Substitutions in a minibinder against a Streptomyces calcium-binding protein

The binder covers a surface of strands and neighbouring loops, mixing hydrophobic, polar and charged side chains, on a Streptomyces calcium-binding protein (possibly one domain of it). Every structure and binding effect here is computed, not measured.

Target sequence: MDVAAYGKDYDFYGDDAYSVVKIQRAARLTVKASPNPVKKGKALTVTGGLTRADWNTQKYAGYSGQSVKLQFRKIGTSTYTTVKTVKSASAGALKAAVTASVDGYWRWSYAGNSTTGTVKTAGTYIDVK

Starting binder, 63 residues: MKNATVYADIKGVPVEFDAVYDEEKKVFYVPEPESMKLFGELEKKFPGLFEDGYEAPAKIVIN

Folding the sequences together gives this model.
């Protein structure tokens, strides 16, 4: 799915609803973290890419200058916390260095903006020795 | 997730699109390649329309 439209303030009359729909470009995110496994206390590099639909080219293009959250959850938990926020660079590139602490899952999370929808990666597992 | 049809008024142009509705997020997803074709044509017809956020009045029918 690559275009999000959503309405707010729904009013239902029978089977019909009337709303105002906001048109946003779909966004995509990727994540990679290395090394895996990593020694506790050593640096771990988390990379990725933020792209969004370019409707004229019918492709996804890199989306620079956007704030993207690096999030972590420990193995065995469900709640992610934000560790860093970075700006996407040329071609939508994302990069952050963090100190390895415990086993868990790293992801990128993008909240979107007025033109571009929200997206999160799946968590990528890192084994800490 | 439910099937829905959205009848939007985009700058006076009636636009109908089939979407998949996520009730929890309150989002309508228009799948590829239809989304790219539709909004590509609208962007050509109305250059810059979608560059600063755009909201359209719409009638929504959940199927």
């Amino acid at each position: 799915m690559d275009v999000a439209a959503y309405g707010k303030d729904y009013d239902f009359y029978g089977d019909d609803a009337y709303s105002v729909v906001k048109i946003q470009r779909a966004a995509r995110l990727t994540v990679k973290a290395s090394p895996n496994p990593v020694k506790k206390g050593k640096a771990l590099t988390v990379t990725g890419g933020l792209t969004r639909a370019d409707w004229n080219t019918q492709k996804y293009a890199g989306y620079s200058g956007q704030s993207v959250k690096l999030q972590f959850r420990k193995i065995g938990t469900s709640t992610y916390t934000t560790v860093k926020t970075v700006k996407s660079a040329s071609a939508g590139a994302l990069k952050a260095a963090v100190t390895a602490s415990v086993d868990g899952y790293w992801r990128w999370s993008y909240a979107g903006n007025s033109t571009t929808g929200t997206v999160k990666t799946a968590g990528t597992y890192i084994d800490v020795k | 997730m439910k099937n829905a049809t959205v009848y939007a008024d985009i700058k006076g142009v009636p636009v109908e699109f089939d979407a998949v509705y996520d009730e929890e997020k309150k989002v309508f997803y228009v799948p590829e390649p239809e989304s790219m074709k539709l909004f590509g044509e609208l962007e050509k017809k109305f250059p810059g329309l979608f560059e600063d956020g755009y909201e359209a009045p719409a009638k929504i029918v959940i199927n």

Each trial alters the binder's running best, initially this starting design, and is compared with it.

Q: The binder's helical Met36 packs against the target's Ala53, Trp55, Gln58, Lys59 and Tyr60. Is Met36→Val predicted to hurt binding?

A: Yes, predicted binding suffers. Valine reaches only the target's Gln58, probably being too short to span this patch.

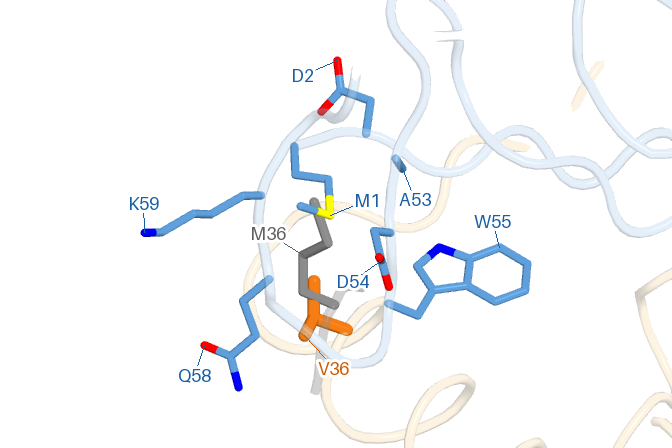
Met36→Val, with the old side chain gray, the new one orange, and target residues including Trp55 and Gln58 blue. Throughout, dashed lines are the polar contacts of just the one model drawn; a bond that most other predictions lack is treated as absent in the text.

Q: The binder's Val30 makes a backbone hydrogen bond with the target's Val3, and its Phe50 rests on the target's Ile23 and Trp55. Do Val30→Ala and Phe50→Lys together affect predicted binding?

A: They seem to: it weakens greatly. No reliable pose emerges, so the new contacts are unknown. Lysine may suit that hydrophobic patch poorly, but neither substitution is tested alone.

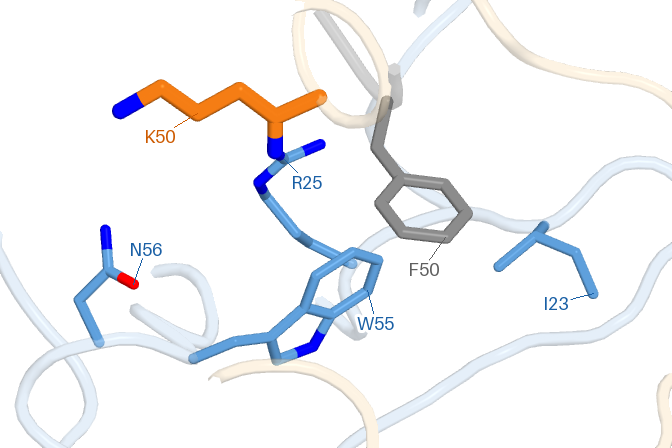
Phe50→Lys near the target's Ile23 and Trp55.

Q: The binder's Glu32 forms a salt bridge with the target's Arg28, close to the like-charged Asp2. Its Phe39 contacts the target's Val3, Ile23 and Trp55. Is modelled complex formation favoured or disfavoured by Glu32→Asp with Phe39→Tyr?

A: Disfavoured. Aspartate holds no steady contact, while tyrosine keeps the same neighbours. The lost bridge or a hydroxyl among hydrophobic groups could be responsible.

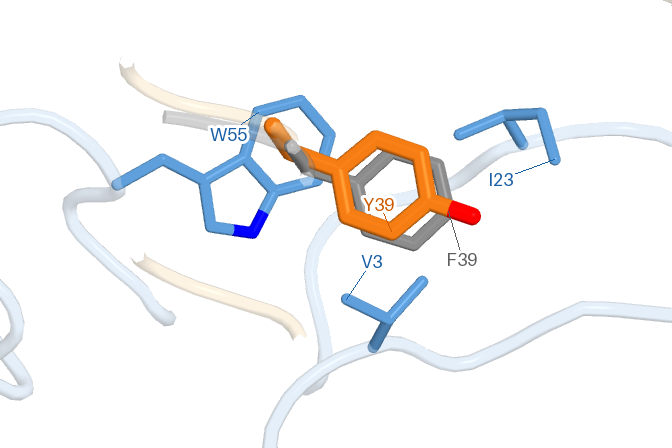
Phe39→Tyr beside the target's Val3, Ile23 and Trp55.

Q: The binder's Phe28, on its third strand, bonds to the backbone of the target's Ala5 and packs on Ala5 and Tyr10. Is Phe28→Val predicted to hurt binding?

A: No, predicted binding improves, and this becomes the running best. Valine has no steady partner, and neighbouring binder residues let go of the target's Val3 and Ala4. Valine generally suits strands, but the contacts do not explain the gain.

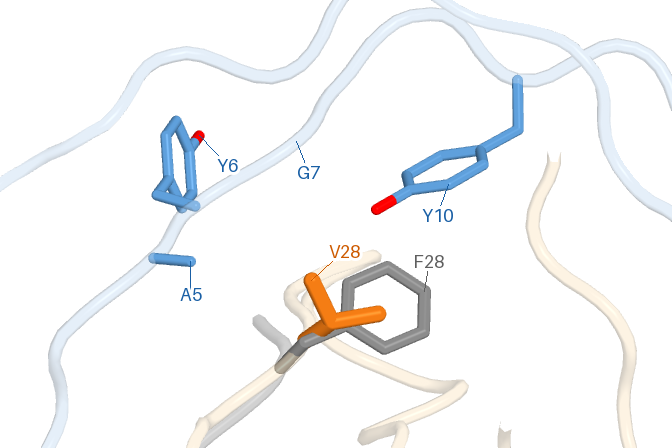
Phe28→Val near the target's Ala5 and Tyr10.

Q: The binder's loop residue Asp52 grazes the target's Ser114 and Thr115. Does Asp52→Asn affect predicted binding?

A: It doesn't appear to. Asparagine grazes the same pair, suggesting that the charge matters little.

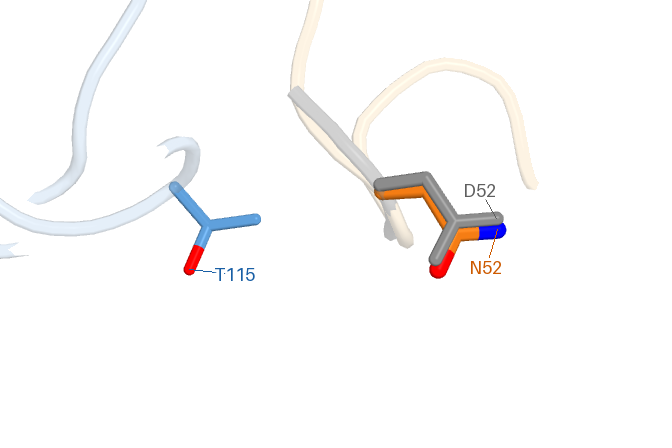
Asp52→Asn beside the target's Thr115.

Q: The binder's Glu32 now bridges to the target's Arg28 and hydrogen-bonds to its Tyr60. Is modelled complex formation favoured or disfavoured by Glu32→Asp alone?

A: Neither. Aspartate loses both partners, but the pose shifts and the binder's third strand meets the target's Lys22 and Gln24, perhaps compensating.

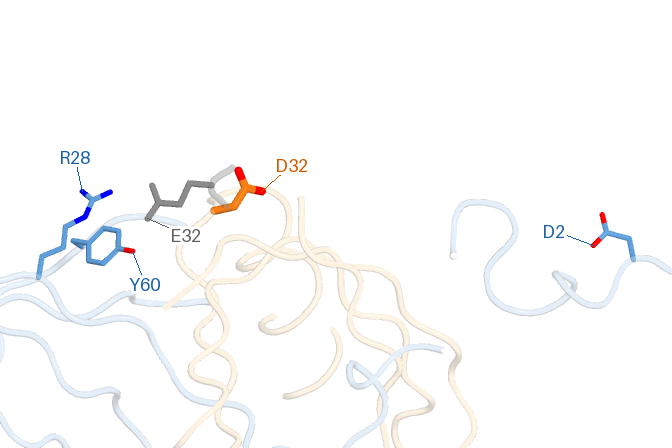
Glu32→Asp with the target's Asp2, Arg28 and Tyr60.

Q: The binder's Val28 has no steady partner, and its helical Glu43 forms a salt bridge with the target's Arg25. Are Val28→Asp and Glu43→Asp together predicted to hurt binding?

A: Yes, predicted binding suffers. In a shifted pose, Asp28 only brushes the target's Lys22 and Gln24, and Asp43 its Asn56. The bridges to the target's Arg25 and Arg28 vanish. Aspartate's poor fit in strands may also contribute.

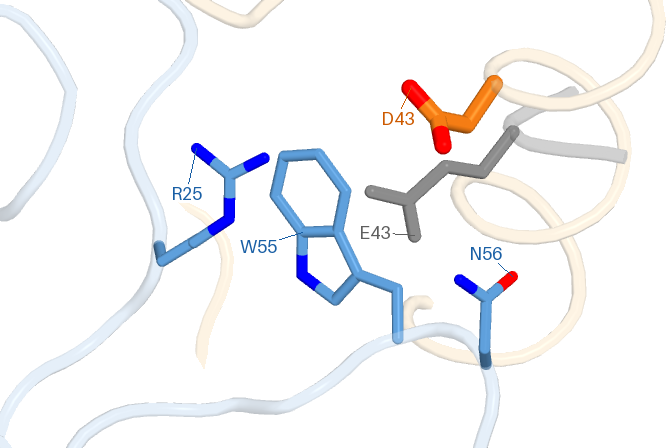
Glu43→Asp near the target's Arg25, Trp55 and Asn56.

Q: The binder's Val27 lacks a steady contact, while its Phe39 packs on the target's Ile23 and Trp55. Do Val27→Thr and Phe39→Met together affect predicted binding?

A: They seem to: it improves, and both join the running best. The pose shifts, with Thr27 against the target's Lys22 and Gln24 and Met39 on its Trp55. The binder's Lys26 gains a backbone bond to the target's Lys22. Threonine plausibly suits these polar neighbours, though the credit cannot be divided.

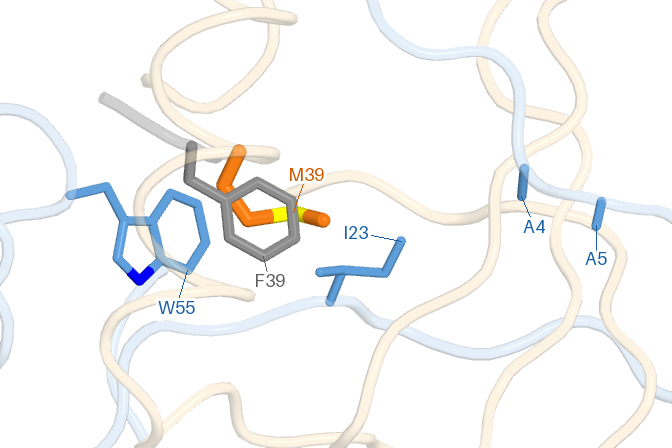
Phe39→Met with the target's Ile23 and Trp55.

Q: The binder's Lys2, on its first strand, has no regular partner. Is modelled complex formation favoured or disfavoured by Lys2→Arg?

A: Neither. Arginine gains a salt bridge with the target's Asp15, but such pairs often add little when water competes for them.

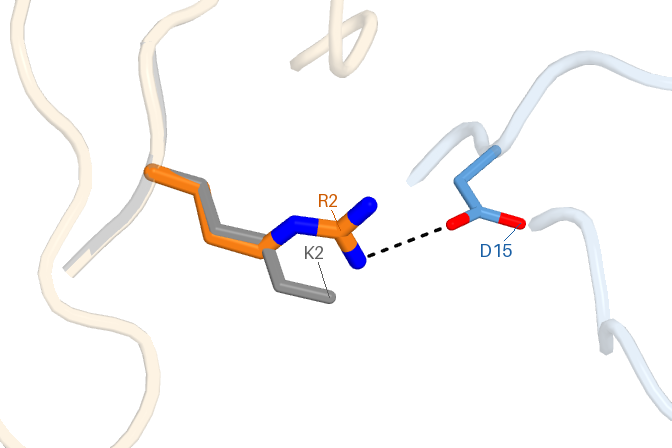
Lys2→Arg near the target's Asp15, with the old binder laid onto the new pose.

Q: The binder's Ile10 packs on the target's Ile23, and its Ala56, on the fourth strand, bonds to the backbone of the target's Val21. Are Ile10→Gly and Ala56→Val together predicted to hurt binding?

A: Yes, predicted binding suffers. Val56 keeps the bond and reaches the target's Ile23, but Gly10 loses contact, and the binder's Val30 leaves the target's Gln24 and Trp55. Glycine may loosen its strand, or valine may crowd the site.

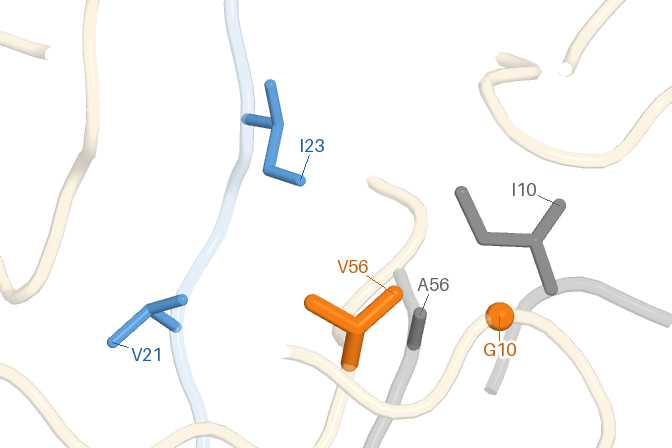
Ala56→Val and Ile10→Gly beside the target's Val21 and Ile23.

Q: The binder's Glu43 now only skims the target's Arg25. Does Glu43→Tyr affect predicted binding?

A: It seems to: binding weakens. Tyrosine skims the target's Arg25 and Asn56. The contacts explain little, though a long acidic side chain may be preferable near arginine.

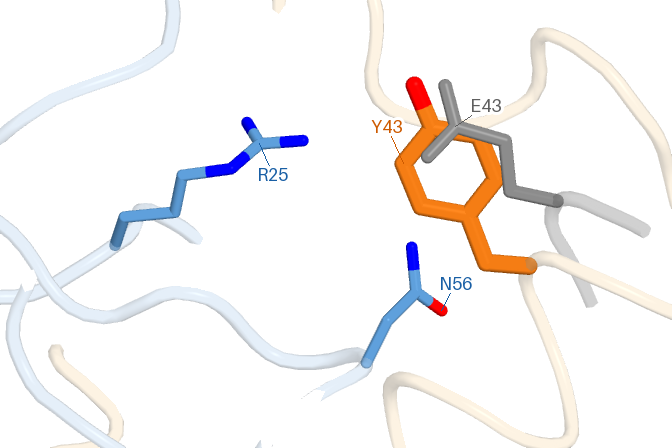
Glu43→Tyr near the target's Arg25 and Asn56.

Q: The binder's Val61, on the fourth strand, lightly touches the target's Asp16. Is modelled complex formation favoured or disfavoured by Val61→Leu?

A: Neither. Leucine makes no lasting contact, so this position seems peripheral.

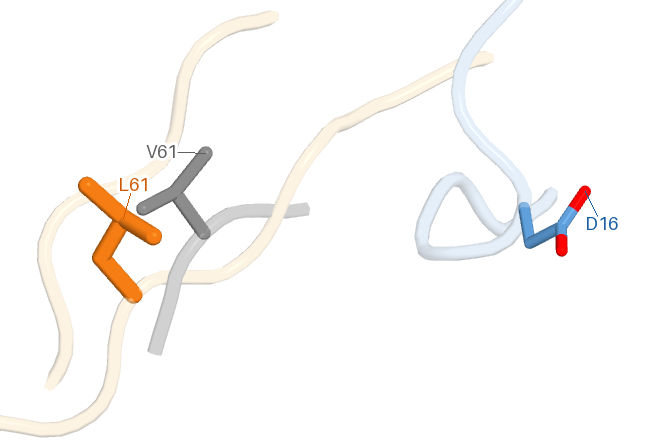
Val61→Leu near the target's Asp16.

Q: The binder's helical Gly40 just meets the target's Trp55 and Asn56. Is Gly40→Ile predicted to hurt binding?

A: Yes, predicted binding suffers badly. Isoleucine packs on both, but the binder loses its contact from Ile10 to the target's Ile23 and its hydrogen bond from Phe50 to the target's Arg25. The bulk probably wedges the helix away.

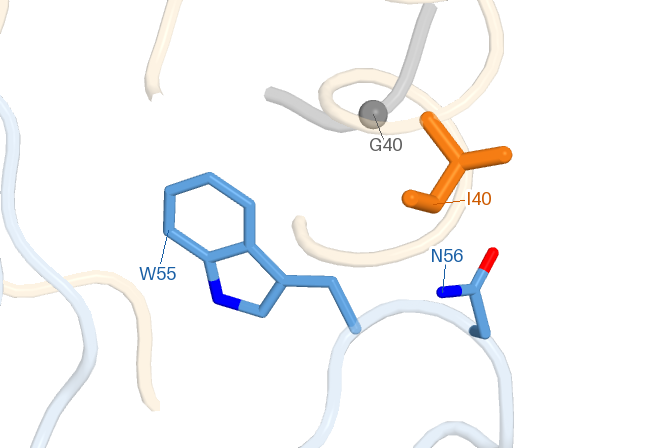
Gly40→Ile against the target's Trp55 and Asn56.

Q: The binder's Ile60, on the fourth strand, rests on the target's Val21. Does Ile60→Met affect predicted binding?

A: It doesn't appear to. Methionine keeps the contact, so either hydrophobic shape seems to serve.

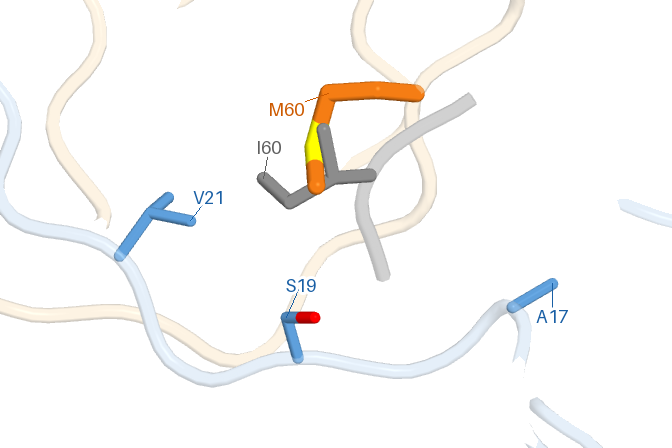
Ile60→Met with the target's Ala17, Ser19 and Val21.

Q: The binder's Val13, on its second strand, has no steady hold on the target. Is modelled complex formation favoured or disfavoured by Val13→Ala?

A: Neither. Alanine has none either, as expected outside the interface.

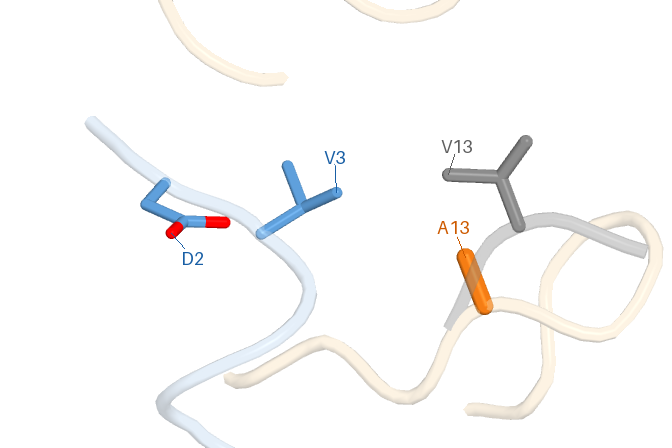
Val13→Ala with the target's Asp2 and Val3.

Q: The binder's Pro31, just past the third strand, makes a backbone hydrogen bond to the target's Tyr60. Is Pro31→Asp predicted to hurt binding?

A: No, predicted binding improves, and the running best takes it up. The bond remains, and the binder's Val30 gains backbone hydrogen bonds to the target's Ala26 and Trp55. Removing proline's rigid ring may let the strand pair further along.

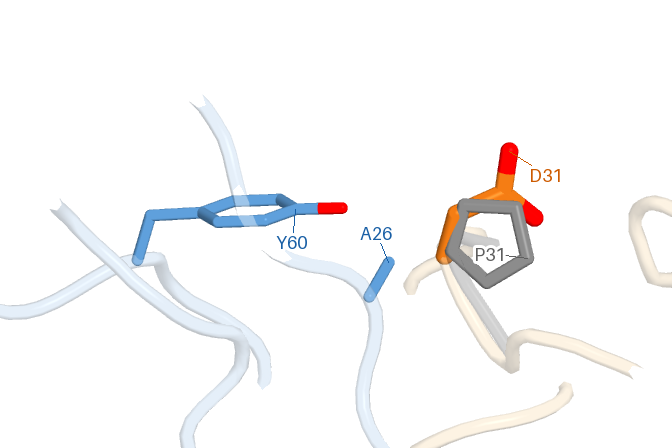
Pro31→Asp near the target's Ala26 and Tyr60.

Q: The binder's Lys26 pairs through its backbone with the target's Lys22. Does Lys26→His affect predicted binding?

A: It doesn't appear to. Histidine keeps the bond, which needs no particular side chain.

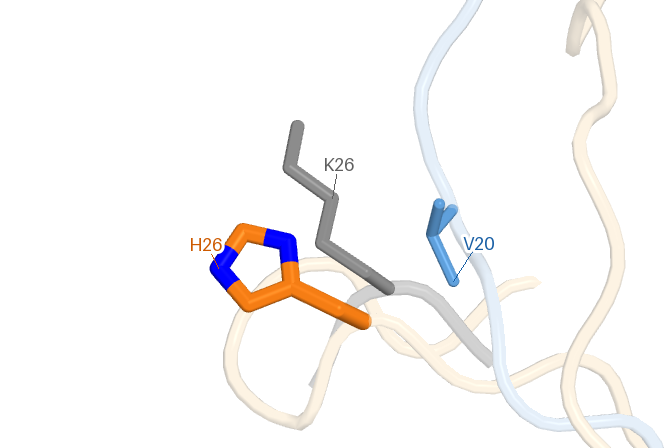
Lys26→His near the target's Val20.

The overall best carries Val27→Thr, Phe28→Val, Pro31→Asp and Phe39→Met. It is predicted to bind far better than the start, with a confidently modelled interface.

Final binder: MKNATVYADIKGVPVEFDAVYDEEKKTVYVDEPESMKLMGELEKKFPGLFEDGYEAPAKIVIN

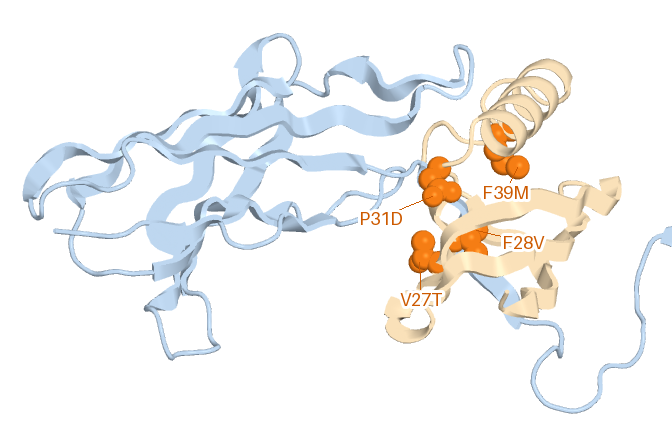
The final complex, target pale blue and binder pale orange, with side chains that differ from the start as orange spheres.

The predictions favour backbone pairing along both sides of one target strand. Binder residues 26, 28 and 30 bond with the target's Lys22, Gln24 and Ala26, while binder residues 54, 56 and 58 bond with its Ile23, Val21 and Ser19. In the best model, hydrophobic side chains at binder positions 10, 28 and 60 cover the target's Val21 and Ile23, with a compact one at 28. Threonine at binder position 27 faces polar neighbours, and aspartate is preferred to proline at 31.

Around the target's Trp55, the predictions favour hydrophobic side chains at binder positions 30, 36, 39 and 50, with methionine's reach at 36 and glycine's small size at 40. They argue against bulk at binder position 40, shortening 36 and replacing glutamate at 43. Aspartate at 28, glycine at 10 and lysine at 50 also warrant caution, although each is tried only alongside another substitution.